Interviewer: The target is a putative serine/arginine regulated nuclear matrix protein from Entamoeba.

Target sequence: MFKGTSIEQDPHFSDKREKLKKSMTFPENFYQKVDFNKVNIEVMRAWITSKIIDILEVDDDILVNTIVGFIEENGNETDPRDLEIDLEAFLGDKTNEFVEELWGLCQMGEKSKDGIPECLKKAAEEREARKRRDKEKGGYQPKYRRTERSESRERNKKK

Starting nanobody, numbered sequentially rather than by an antibody scheme: QLQLVESGGGLVQAGGSLRLSCTASGFTLVMGWFRQGPGKEREFVASILVPYGSPYYADSVKGRFTISRDNAKNTLYLQMNSLKSEDTAVYYCAANQQYRLGYFSSFGGYDYWGKGTRVTVSS

Here is the predicted structure of the unmutated complex.
Amino acid sequence: MFKGTSIEQDPHFSDKREKLKKSMTFPENFYQKVDFNKVNIEVMRAWITSKIIDILEVDDDILVNTIVGFIEENGNETDPRDLEIDLEAFLGDKTNEFVEELWGLCQMGEKSKDGIPECLKKAAEEREARKRRDKEKGGYQPKYRRTERSESRERNKKK
Amino acid sequence: QLQLVESGGGLVQAGGSLRLSCTASGFTLVMGWFRQGPGKEREFVASILVPYGSPYYADSVKGRFTISRDNAKNTLYLQMNSLKSEDTAVYYCAANQQYRLGYFSSFGGYDYWGKGTRVTVSS
Repeated sequence: MFKGTSIEQDPHFSDKREKLKKSMTFPENFYQKVDFNKVNIEVMRAWITSKIIDILEVDDDILVNTIVGFIEENGNETDPRDLEIDLEAFLGDKTNEFVEELWGLCQMGEKSKDGIPECLKKAAEEREARKRRDKEKGGYQPKYRRTERSESRERNKKK
Repeated sequence: QLQLVESGGGLVQAGGSLRLSCTASGFTLVMGWFRQGPGKEREFVASILVPYGSPYYADSVKGRFTISRDNAKNTLYLQMNSLKSEDTAVYYCAANQQYRLGYFSSFGGYDYWGKGTRVTVSS
């Protein structure tokens, strides 16, 4: 849903935002637009969900939907500088890394035939191949994996 | 409708302290304080992300004001220390039941407002 009416009631909002952007340093690729018609947004939603859980240690689906909604509302005018500024309140010191990775993935998705970033396809294929090898060997994912206990989808979906 | 009720305003000498409270009648994700001084536009003071406790402050109050929240009482606080005459204003509690990225310090980004509590700082 478009929310432009709230902005129109703060006459200094646009000037303050542009001044802030000029005072900050951003990666060069942040100045390159992405055609979001070419990006698989549901794949990106899944990645955003997983990353937010990793950073915040909670599954905040309202925040995930807000980020995806920002992209959908702005379309090809989506500005990752705005995300880096606005997500700092949620992600703190992890904000820059999150937005840089997100934007890079969006650019990879834009260049991909099916809108899915190639590195995410390769990671998914490697997980499936590992599962087949573990199944053939009767393998058990060791408890001693630090952050994942396993990389199975079933554990990641529980939260 | 979500209702916000401020309290704790009053008269205080410069250099003094005051604590404002705001009780919300329901669910909030973002809460904040705004103020409007005599003849001025309403301006941002501080905000907090309710689930995370992440605070934001206007530069003019950073280091002097502390925003905090008691989740059990559904109450937002603003501890104001080292008060100055320019802090004289009606202070408004504001809230939202959704995140609006980029609008945490903008009065247009908040859907719910209290009636305000008056703070007067005498010299």

Designer: All structures and binding effects here are computed, not measured.

Interviewer: With the starting design as the reference, what does F104L in the CDR3 loop do?

Designer: It gives a predicted loss and is dropped. The binder's F104 rests against target A89 and F90, while the leucine design has no reliable modelled pose. Leucine is also hydrophobic, so the ring's size or flat shape probably matters.

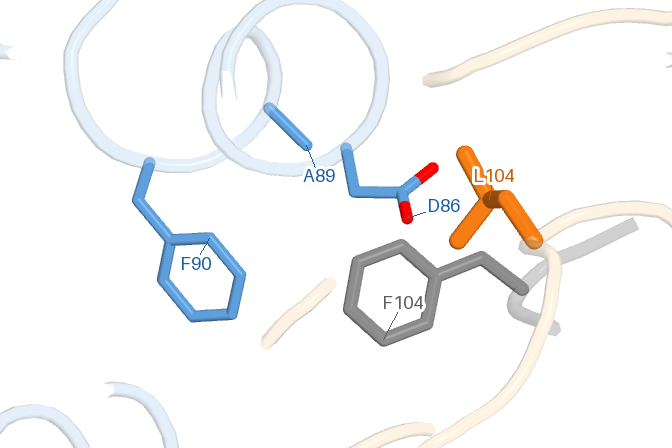
F104L overlaid on the reference pose, with the old side chain gray, the new one orange, and target D86, A89 and F90 blue. In every panel, a dashed line is a polar contact in that particular model; the text follows the consensus of the predictions, so the two can differ.

Interviewer: What about P51R, in CDR2?

Designer: That design is predicted to bind more tightly and becomes the reference. Proline makes no lasting contact, whereas arginine reaches target D60 and forms a salt bridge. Pairing these opposite charges seems to outweigh a lost hydrogen bond between binder S106 and target D10.

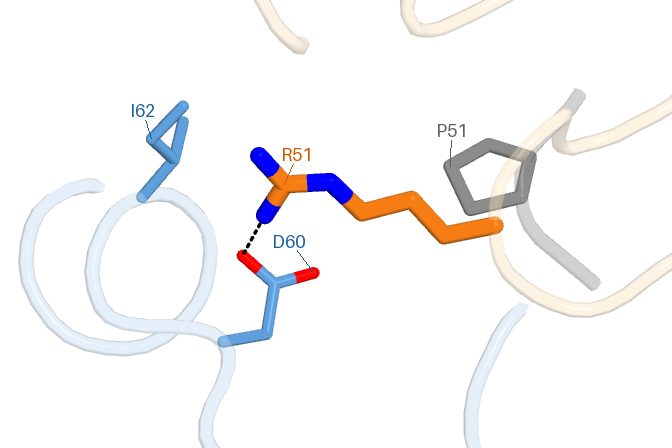
P51R with target D60 and I62.

Interviewer: And R100K, in CDR3?

Designer: Predicted binding is essentially unchanged, so R100 stays. Neither side chain engages the target steadily, and both carry a positive charge.

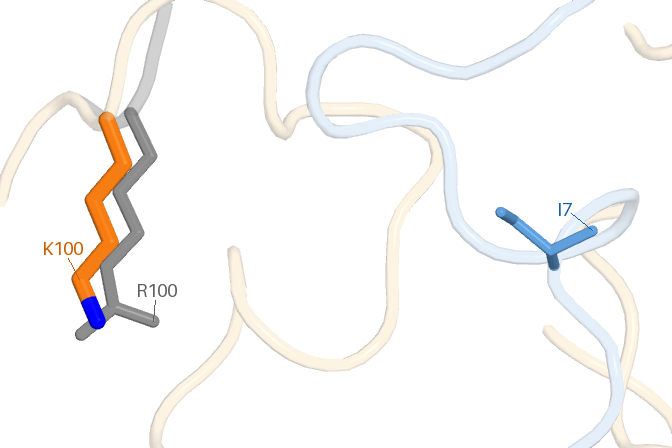
R100K with target I7.

Interviewer: How does L101G fare, one position along?

Designer: It brings a large predicted loss and is set aside. The leucine nestles against target T66, D86, L87 and F90, all in helices. Glycine has no side chain to fill that space, which may be why the design cannot be placed with confidence.

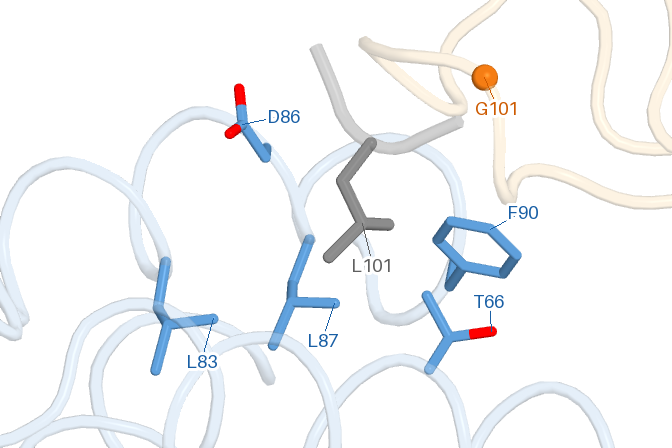
L101G overlaid on the reference pose, with target T66, L83, D86, L87 and F90.

Interviewer: What happens with Y99S in the same loop?

Designer: The design is predicted to bind far more weakly, so Y99 stays. The tyrosine hydrogen-bonds to target D60 and lies against I62, L63 and F90. With serine, no dependable pose emerges. It keeps a hydroxyl, but presumably lacks the reach and the ring to cover that hydrophobic patch.

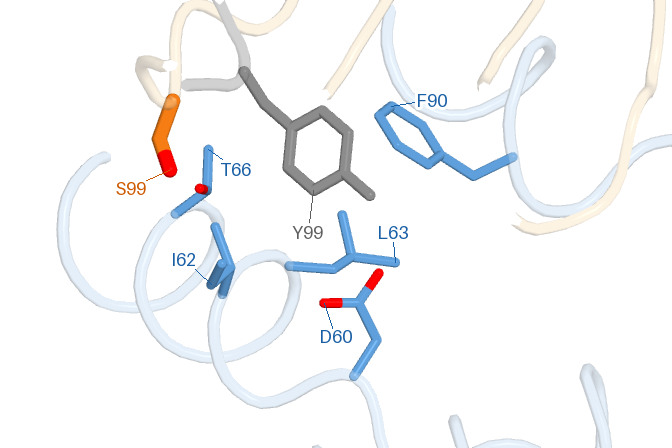
Y99S overlaid on the reference pose, with target D60, I62, L63, T66 and F90.

Interviewer: And S54L/P55T, together in CDR2?

Designer: The pair is a predicted gain and makes the new reference. Serine only grazes target A89, while leucine settles against target F90, and binder Y56 gains a hydrogen bond to the A89 backbone. Position 55 has no steady contact before or after. Added hydrophobic contact could help, as could freeing the backbone from proline, but neither substitution can be credited alone.

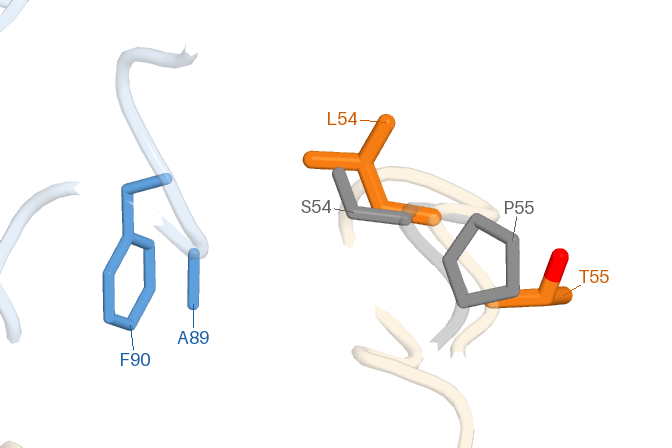
S54L/P55T with target A89 and F90.

Interviewer: What does R100K do on this reference?

Designer: It again makes no appreciable difference to predicted binding and is not kept. Arginine has no stable contact, and lysine merely brushes target G4.

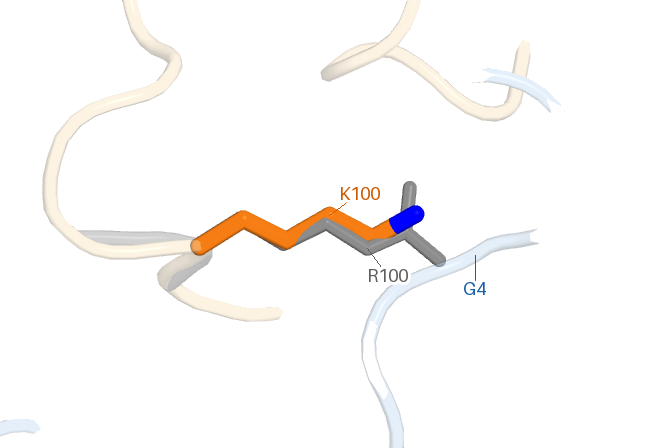
R100K with target G4.

Interviewer: How about G102E/G108L, in CDR3?

Designer: That is a predicted loss, so both glycines stay. Binder G102 lightly touches target F13, R17 and D86. Glutamate leans on F13 but brings its negative charge close to D86. At binder position 108, leucine skims target Q9 and D10, where glycine has no steady contact. Charge repulsion is a plausible cause, though either substitution could also restrict the loop.

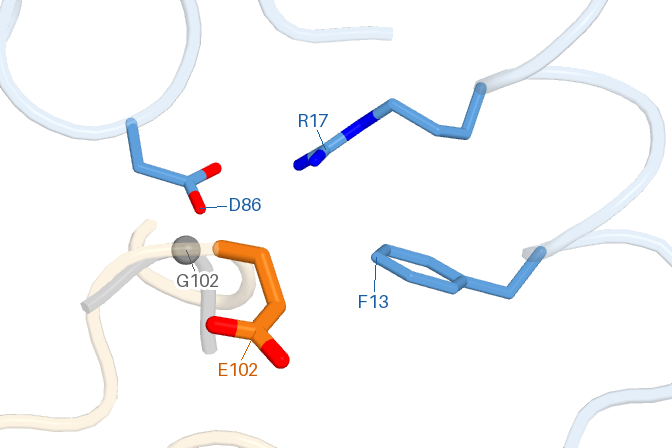
G102E with target F13, R17 and D86.

Interviewer: And L49F/G108S, in CDR2 and CDR3?

Designer: This design is predicted to bind more weakly and is dropped. Phenylalanine meets target A89 and F90, as leucine does, serine adds only a faint touch on target T5, and the pose shifts. These contacts do not explain the loss.

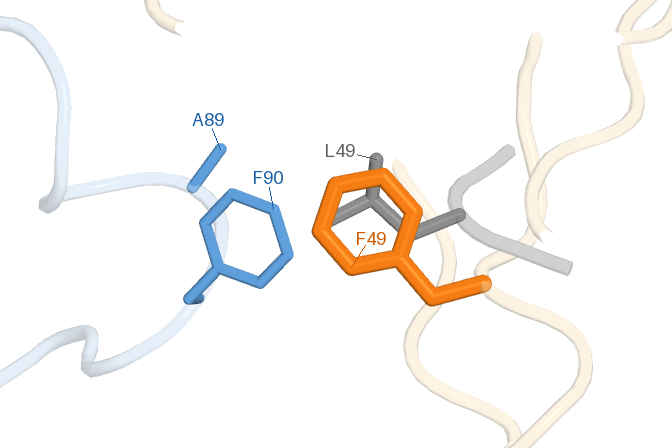
L49F with target A89 and F90.

Interviewer: What comes of S106L, in CDR3?

Designer: A predicted loss, which leaves the reference as it is. A glancing contact with target F13 gives way to one with A89 as the binder moves. Binder F104 picks up target F13 but leaves A89, while binder Y52 and L101 lose target F90 and D86, respectively. The larger side chain may unsettle packing elsewhere.

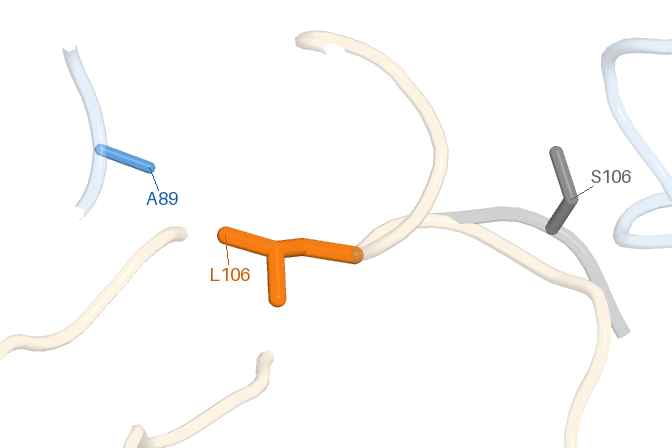
S106L with target A89, the earlier binder overlaid on the new pose.

Interviewer: Back in CDR2, what about L54D?

Designer: It yields a predicted gain and becomes the reference. Leucine lies against target F90, whereas aspartate sits against A89, and the pose changes. Binder L101 gains contact with target F70 and a backbone hydrogen bond to H12, and binder Y103 hydrogen-bonds to target D10. In exchange, binder R51 and Y52 lose packing against target D60, and Y52 against target V58. Since both leucine and aspartate appear in predicted gains here, the benefit may come from the overall fit more than from charge.

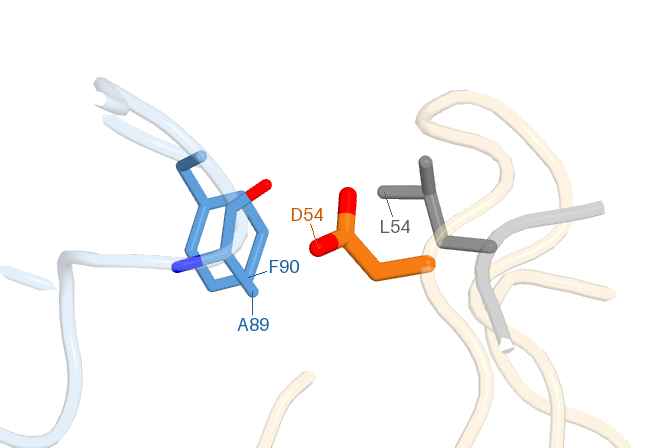
L54D with target A89 and F90.

Interviewer: How does L101R/Y103M in CDR3 compare?

Designer: It is predicted to bind much more weakly and is discarded. In the reference, L101 fits among target T66, F70, D86, L87 and F90, while Y103 lies along target D10, P11 and H12, hydrogen-bonding to D10. The new design has no trustworthy pose. Arginine would put a charge into a largely hydrophobic site, and methionine lacks tyrosine's ring and hydroxyl, so either could be responsible.

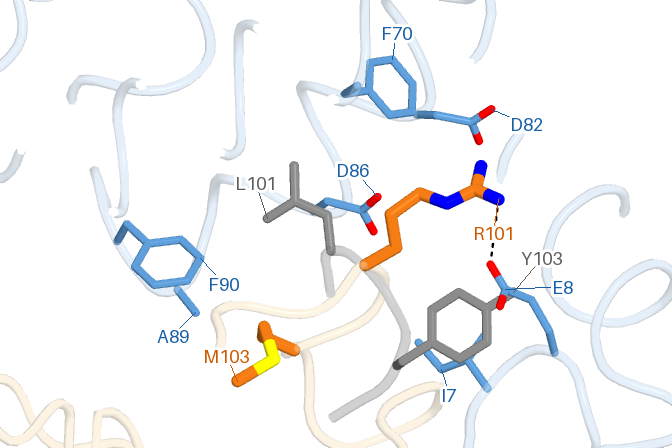
L101R/Y103M with target residues including I7, F70, D86 and F90.

Interviewer: And G108E on its own?

Designer: The result is a predicted loss, so G108 remains. Unlike glycine, glutamate engages the target, lying against T5 and S6 and hydrogen-bonding to the I7 backbone. Binder R42 and F107 also gain target F2 and T5, respectively. But the pose shifts, costing binder L101 its hydrogen bond to target H12, and binder Y103 its bond to target D10 and contact with P11. The new contacts seem worth less than those they displace.

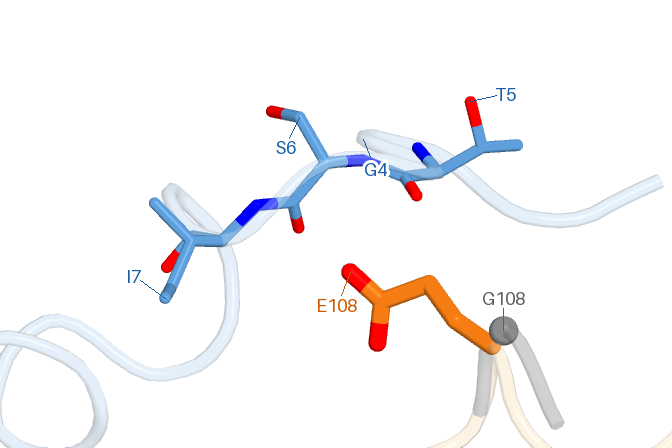
G108E with target G4, T5, S6 and I7.

Interviewer: What about G26A/S106A, in CDR1 and CDR3?

Designer: The predicted loss is large, and neither is kept. Binder G26 has no steady contact and S106 only grazes target P11, yet the new design cannot be reliably positioned. The contacts offer no explanation, nor do they single out either substitution.

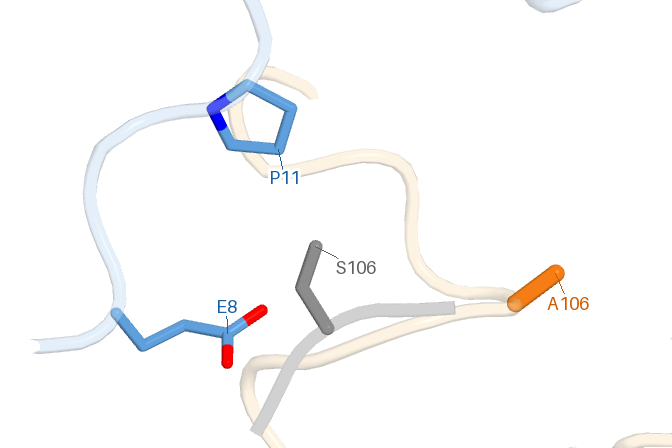
S106A overlaid on the reference pose, with target E8 and P11.

Interviewer: What does S106R do?

Designer: That design is predicted to bind far more weakly, so serine stays. Serine's light touch on target P11 hardly accounts for this, and arginine gives no convincing pose to inspect. Serine may support the loop's shape, which would fit the leucine and alanine designs too.

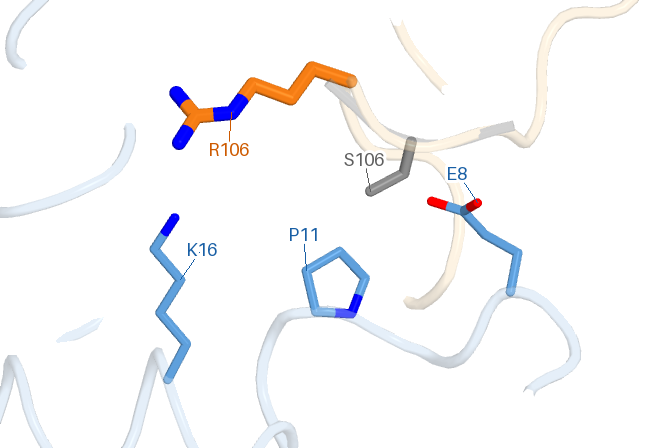
S106R overlaid on the reference pose, with target E8, P11 and K16.

Interviewer: And F107G, next door?

Designer: It causes a large predicted loss and is not carried forward. F107 has no persistent target contact in the reference, so contacts do not explain why the glycine design lacks a credible pose. Exchanging a bulky ring for flexible glycine might destabilize CDR3.

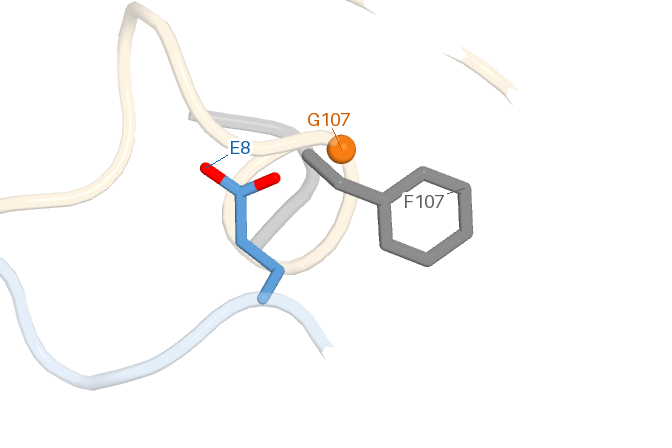
F107G overlaid on the reference pose, with target E8.

Interviewer: Which design ranks highest overall?

Designer: The one carrying P51R/S54D/P55T relative to the start. It is predicted to bind far more tightly than the starting design, and its interface is modelled with confidence.

Its sequence: QLQLVESGGGLVQAGGSLRLSCTASGFTLVMGWFRQGPGKEREFVASILVRYGDTYYADSVKGRFTISRDNAKNTLYLQMNSLKSEDTAVYYCAANQQYRLGYFSSFGGYDYWGKGTRVTVSS

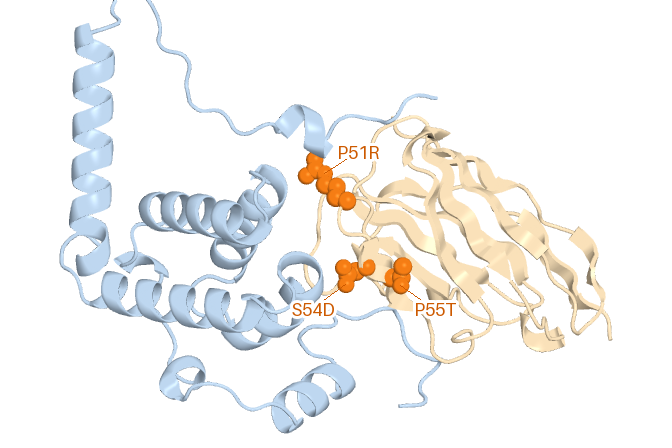
The whole final complex, with the target pale blue, the binder pale orange and the side chains of P51R/S54D/P55T as orange spheres.

Interviewer: So what does this target want from a binder?

Designer: The predictions favor hydrophobic and aromatic side chains around target F90, supplied by binder L49, Y52, Y99, L101 and F104, with binder L29 and Y99 covering target I62. Single substitutions support keeping tyrosine at 99, leucine at 101 and phenylalanine at 104.

Around that core, they favor matched polar partners. Binder R51 and Y52 pair with target D60, binder Y103 with target D10, and the binder's L101 backbone with target H12. Aspartate ranks above leucine at binder position 54, with threonine at 55, and position 100 accepts arginine or lysine.

They disfavor shrinking the core side chains and, less certainly, placing a charge at binder position 101 or an acid near target D86. They also favor leaving binder S106, F107 and G108 alone. These residues touch the target little in the best design, yet every design that replaces one is predicted to bind more weakly.